# Shaping a nanobody against an HTH asnC-type domain protein

The target is an HTH asnC-type domain-containing protein from Pseudomonadota, possibly just one domain of it, and the binder is a 115-residue nanobody.

Target sequence: MAEIGKVVGLSGPAVGERLRRLQSDGVIEGFTVRVDAQTLGYTLEAIVRIKPRSKQLHNVERMIRDETRFTSCDRVTGDDCFIARLALVSVAELDDILLPLHERAETHTSIVKSSLLRNRMPGLSPEKKGA

Starting nanobody: EVQLVESGGGLVQTGDSLRLSCAASGSTFGIGSMAWFRQAPGKQRELVARVYDSGVLYYADFAKVRFTISRDTAKQTVYLQMSSLRPEDTAVYYCAVYIGILRYWGQGTQVTVSS

Co-folded model of the target and the binder:
């Protein structure tokens, strides 16, 4: 608050009030922090495709939600597959997470070797008008 | 503040049984799954059994026949009934509880199985 206030010429409390109004108006959806998982000790990342067996979709969804190592999970079109990301301390953790799922789903796992792009925002407009 | 109270460990003979328990308290959010892990000297901590919020159970291969995990939802307590214990089961056993995006660990209870 104080640093923003210096830039815009407002007190800390006044900045706080302005931010609350922007959030109330829906311009700001919320506030968060981004933390580097490697500094927390998660030295490995994996991408997992998860295809639930017949009638297991709900169970698999709940198991995924319950497993804290999953950092994201999207349900994708096609064969009712999930594509999920794991933050891991070691390769040994994969069995702890995936073996329970194998009774109810097929899984295919890739360890991330490196990331070419991370969390890049799309353009503010899908198309730019000419100058 | 989440607190985990583990009990039931000890020194036993080959072939004996033990029942571990772990009571969770202090959570304002619902408890998801509860699990038991173990760590033998010089080895990595490994999953023994897990009971998911849905009631789904998982057992590691070494545990499938001899161990039973169960949960008392009213007491938020997880149990591990261990039977036909072997020296190879000697380890510190840790309770794990999953709440929201966090996993909480107990301090561990020693199980020692002498031949």

Residues are numbered sequentially along each chain, without an antibody numbering scheme. Every structure and outcome here comes from computational prediction, not from an experiment.

The starting nanobody meets a mostly helical surface, largely through CDR2. Its Y52, V56 and Y58 cover a patch that includes the target's M63, L99 and P100. Nanobody S33 and R50 hydrogen-bond to target D66, and framework L47 rests against target D96. Salt bridges join the nanobody's R50 to D66 and E67, its D53 to R62, and its R103 to E93.

Each variant is built on, and compared with, the best design so far, called the baseline.

## 1. Y52M and L102N

With Y52M in CDR2 and L102N in CDR3, predicted affinity is far lower. In the baseline, Y52 lies against the target's M63, D66 and P100, while L102 only grazes T68. The variant cannot be placed reliably on the target. Replacing a broad, rigid ring with flexible methionine is the likelier cause, but the swaps are not separated.

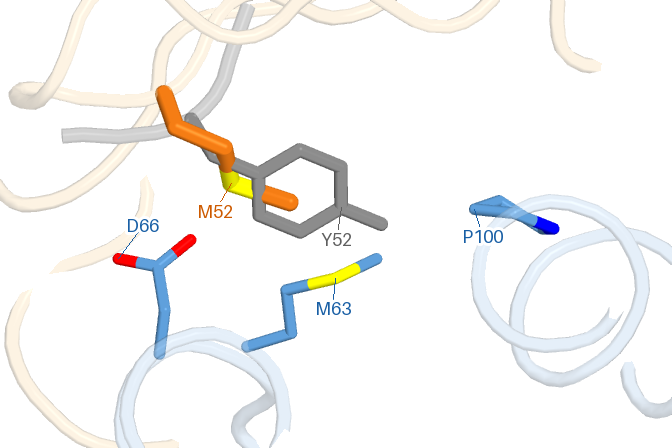
Y52M laid onto the baseline pose, with the old side chain gray, the new one orange, and target M63, D66 and P100 blue. Each close-up shows one of several predicted models, with close polar atoms joined by dashes; only those that persist from model to model count as bonds in the text.

## 2. Y52V and Y98N

Pairing Y52V with Y98N in CDR3 underperforms badly in silico, again leaving no trustworthy pose. Valine is hydrophobic but probably too short to span the target's M63, D66 and P100. Y98 only brushes target D66, E67 and T68 in the baseline, though its loss could also contribute.

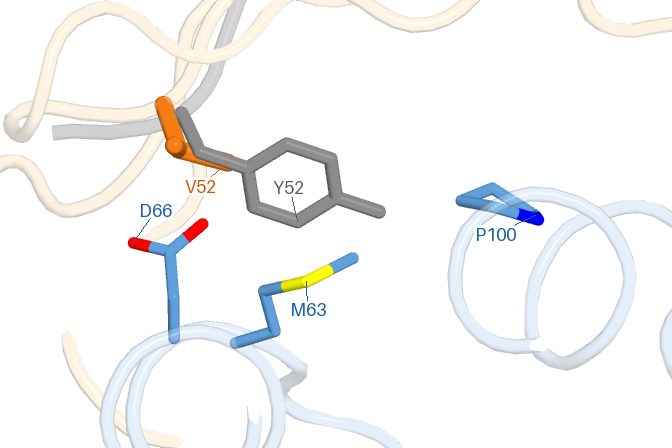
Y52V laid onto the baseline pose, beside target M63, D66 and P100.

## 3. Y58V

The single CDR2 swap Y58V gives much lower predicted affinity. Tyrosine covers the target's L99 and P100, and with valine no convincing complex emerges. Aromatic rings sit well against proline and leucine, and a short, branched side chain presumably cannot replace that surface.

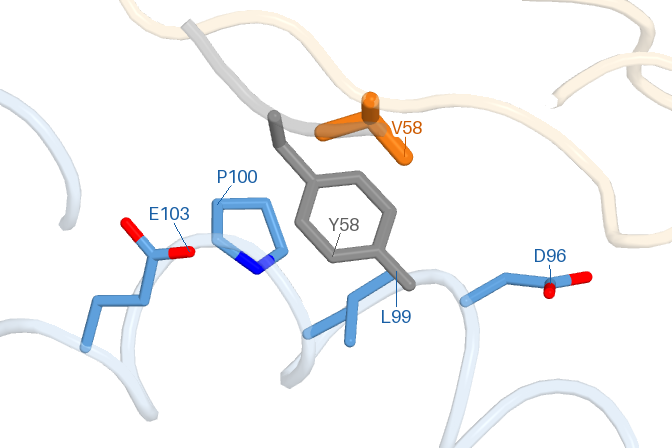
Y58V near target D96, L99, P100 and E103.

## 4. V56I

V56I, also in CDR2, outperforms the baseline in silico. Valine touches the target's N59, M63 and R104, and isoleucine keeps N59 and M63 but leaves R104. Elsewhere, nanobody Y98 settles against target T68. The extra carbon may fit the methionine more snugly, although the contacts alone do not establish why the swap helps. V56I joins the baseline.

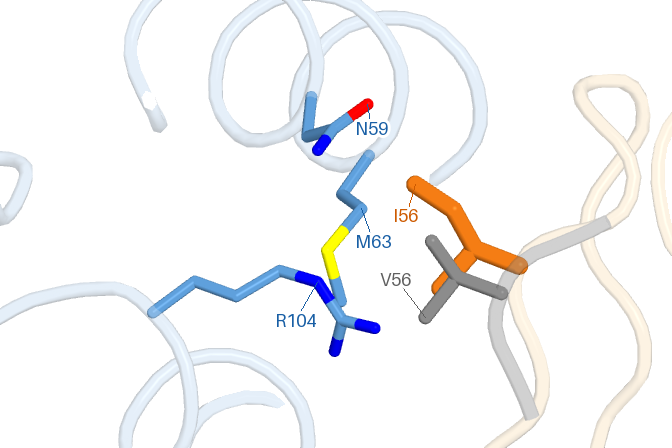
V56I with target N59, M63 and R104.

## 5. S33N and D53K

Predicted affinity is higher with S33N in CDR1 and D53K in CDR2. Position 33 trades its hydrogen bonds to target D66 for close packing against it. Position 53, whose backbone bonds to D66 in the current baseline, keeps that bond and adds packing from the lysine.

The neighbours adjust too. Nanobody R50 loses its links to target E67 and the D66 backbone, and bonds to the D96 backbone instead. The nanobody's L47 reaches P100, its S54 backbone bonds to D66, and its Y98 slips off T68.

Removing a negative charge beside the acidic D66 plausibly helps, but neither swap can take the credit alone. Both are carried forward.

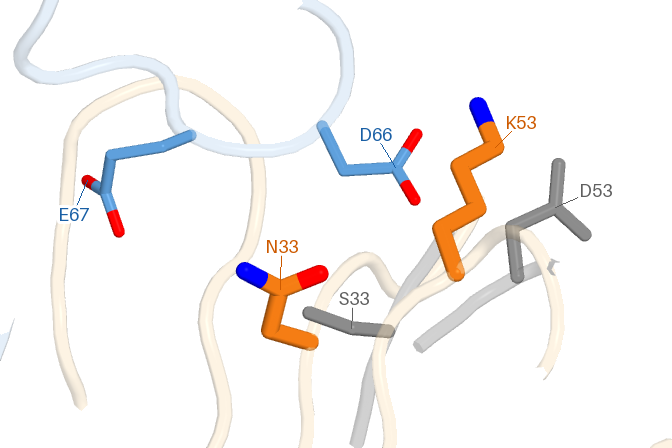
S33N and D53K beside target D66 and E67.

## 6. K53S

Changing position 53 again, with K53S, makes predicted affinity higher still. Serine keeps the backbone bond to target D66 and replaces lysine's packing with a side-chain hydrogen bond. Nanobody R50 leaves D96 and regains the D66 backbone and E67, Y98 returns to T68, and S54 gives up its bonds to D66.

A positive charge at 53 is evidently unnecessary. A small hydrogen-bond donor seems to suit the carboxylate while letting nearby residues settle. The baseline now carries N33, S53 and I56.

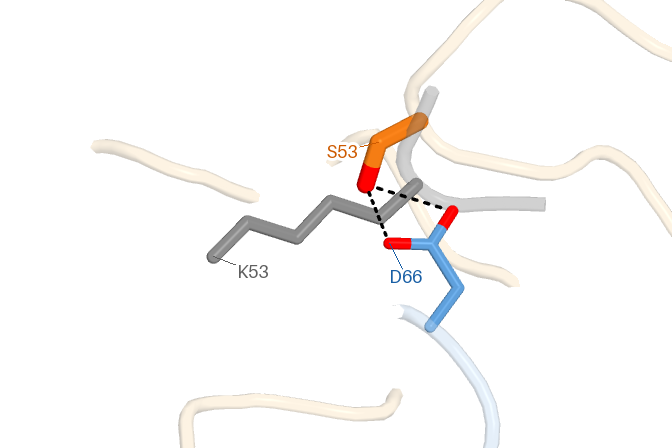
K53S next to target D66.

## 7. Y52R and G100S

This variant combines Y52R with G100S in CDR3 and underperforms by a wide margin in silico. No dependable pose is found. Arginine might in principle pair with target D66, but it is a poor substitute for a ring against M63 and P100, and the target's own R62 is nearby. Nanobody G100 has only marginal contact with T68, yet an effect on loop shape cannot be excluded.

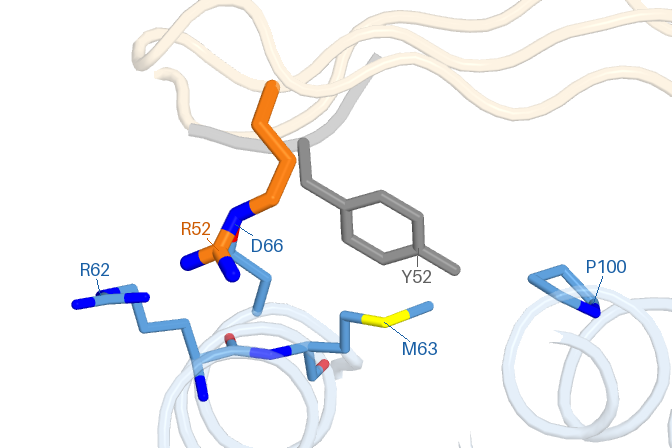
Y52R laid onto the baseline pose, among target R62, M63, D66 and P100.

## 8. N33G

Predicted affinity is lower for N33G. In the present baseline, asparagine nestles against target D66 and hydrogen-bonds to its backbone, whereas glycine makes no lasting contact with the target. A side chain here appears useful, though this comparison does not show that asparagine beats the original serine.

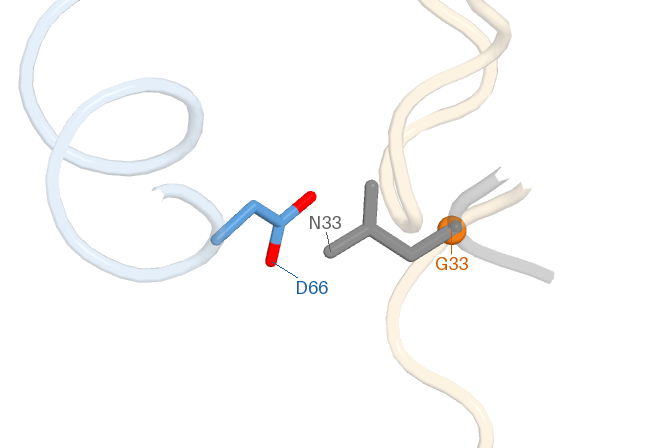
N33G beside target D66.

## 9. I101L

The CDR3 swap I101L leaves predicted affinity essentially unchanged. Both isomers only skim the target's T68, so moving the branch point probably alters little at the interface. The baseline keeps isoleucine.

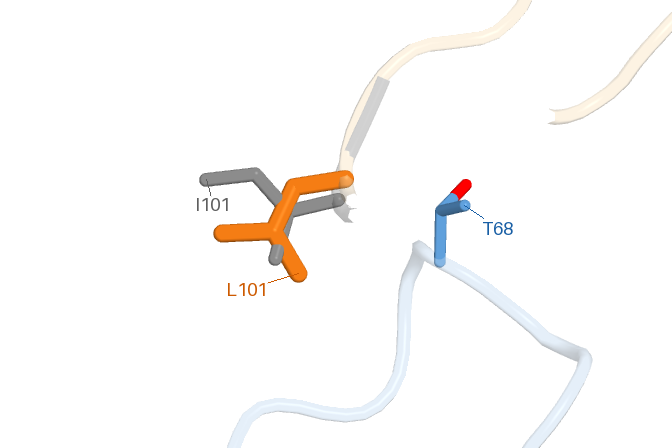
I101L near target T68.

## 10. Y58F

Y58F performs about as well as the baseline in silico. Phenylalanine lies against target L99, P100 and E103, just as tyrosine now does. Read alongside Y58V, this suggests that the ring matters and the hydroxyl is dispensable. Tyrosine stays.

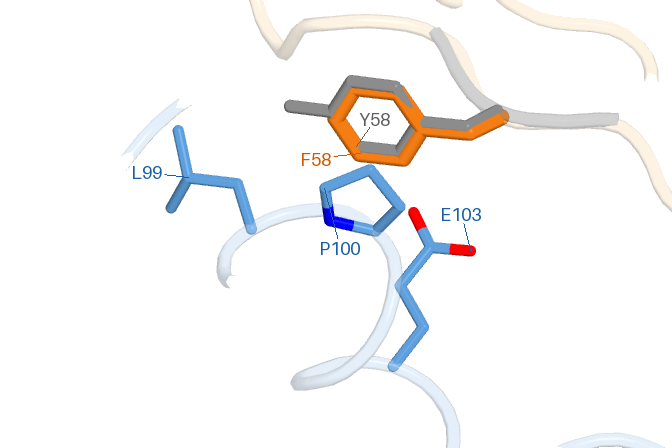
Y58F against target L99, P100 and E103.

## 11. Y52V

With Y52V as the only swap, predicted affinity is far lower. The ring that bridges target M63, D66 and P100 is gone, and no reliable pose remains. Valine at 52 is therefore enough to disrupt this baseline, which makes it a likely culprit in variant 2 without clearing Y98N.

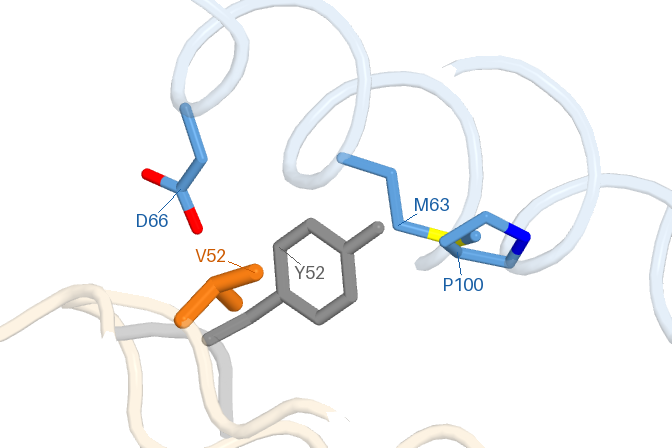
Y52V with target M63, D66 and P100.

## 12. R103N

R103N in CDR3 underperforms heavily in silico. Arginine forms a salt bridge with target E93, despite sitting close to the positively charged R69. Asparagine hydrogen-bonds to T68 instead, and the nanobody shifts on the target. Relieving that repulsion might look attractive, but the long reach to E93 appears to be worth more, perhaps because it fixes the orientation.

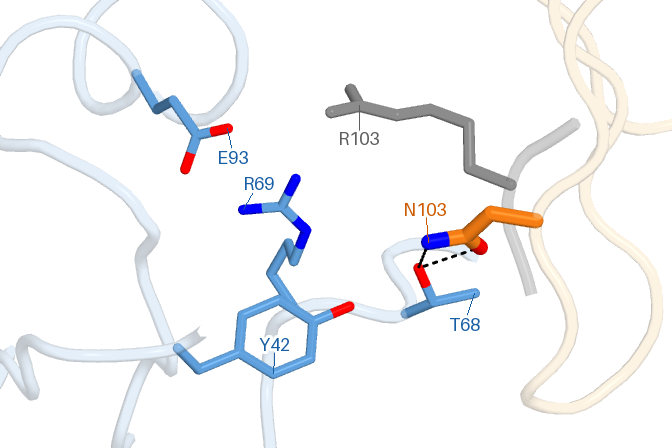
R103N among target Y42, T68, R69 and E93.

## 13. S53Y

Predicted affinity is much lower with S53Y. The backbone bond to target D66 survives, but serine's side-chain hydrogen bond gives way to ring packing. Nanobody N33 loses its own packing against D66, while the S54 backbone gains a bond to it. Flexible lysine was accommodated here, so a bulky, rigid ring may crowd the site, though these modest contact changes do not fully explain so large a drop.

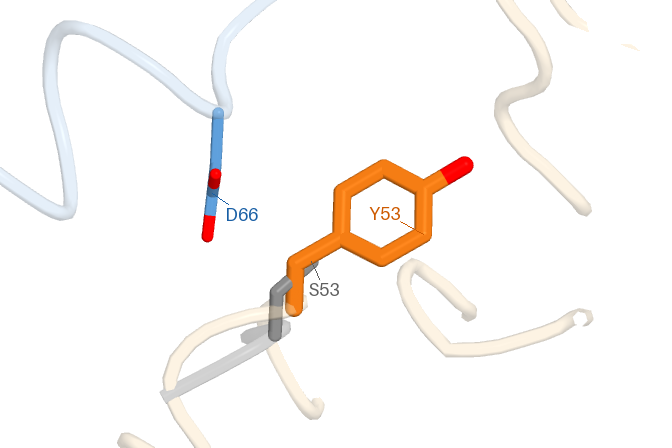
S53Y beside target D66.

## 14. G100N

G100N makes no appreciable difference to predicted affinity. Asparagine, like glycine, stays at the fringe of target T68. The loop thus tolerates a side chain here, which points further toward Y52R as the problem in variant 7. Glycine is retained.

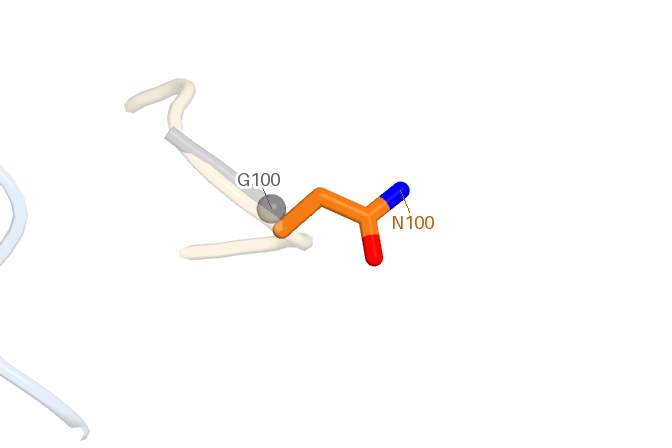
G100N, with no target residue close enough to be drawn.

## 15. R50T and Y98L

Together, R50T in CDR2 and Y98L in CDR3 underperform in silico. Threonine has no stable contact with the target, so arginine's salt bridge to E67 and its bond to the D66 backbone disappear. Leucine still meets T68, as tyrosine does. Nanobody R103 moves away from E93 and R69 to pair with E67, and S54 gains hydrogen bonds to D66. Losing R50 looks the more costly change, but neither swap is tested alone.

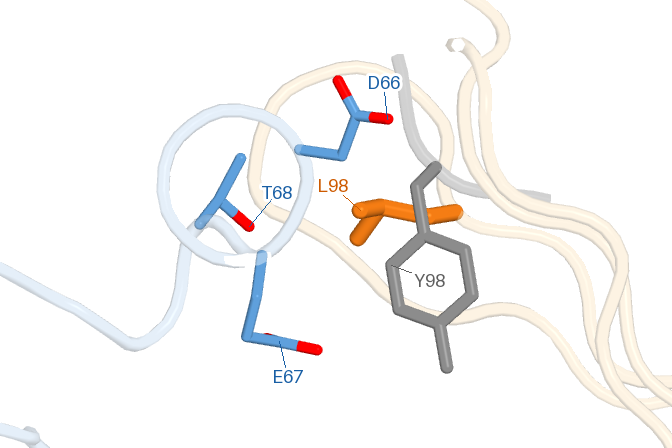
Y98L near target D66, E67 and T68.

## The resulting design

The best design overall is the one from variant 6, which differs from the start by S33N, D53S and V56I. Its predicted affinity is far higher than the starting nanobody's, and its interface is modelled with moderate confidence.

Final nanobody: EVQLVESGGGLVQTGDSLRLSCAASGSTFGIGNMAWFRQAPGKQRELVARVYSSGILYYADFAKVRFTISRDTAKQTVYLQMSSLRPEDTAVYYCAVYIGILRYWGQGTQVTVSS

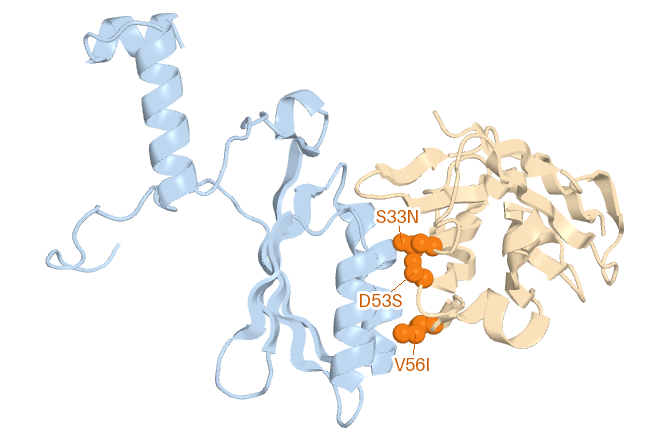
The whole final complex, with the target pale blue, the nanobody pale orange, and the side chains that differ from the start as orange spheres.

## What this target wants from a binder

The predictions favor aromatic rings over the target's M63, L99 and P100. That means tyrosine at nanobody position 52 and tyrosine or phenylalanine at 58, with isoleucine at 56 beside target N59 and M63.

Around target D66, they favor compact, neutral hydrogen-bonding side chains: asparagine at 33 and serine at 53. They also favor arginine at 103 to reach target E93 and, less certainly, arginine at 50 to reach E67. Framework F37 and L47 rest against target D96 but were never varied. Positions 100 and 101 tolerate the single swaps tried, with no predicted gain.

On this computed evidence, avoid giving up the ring at 52 or 58, putting a bulky ring at 53, stripping 33 down to glycine, or replacing R103 with a short neutral residue.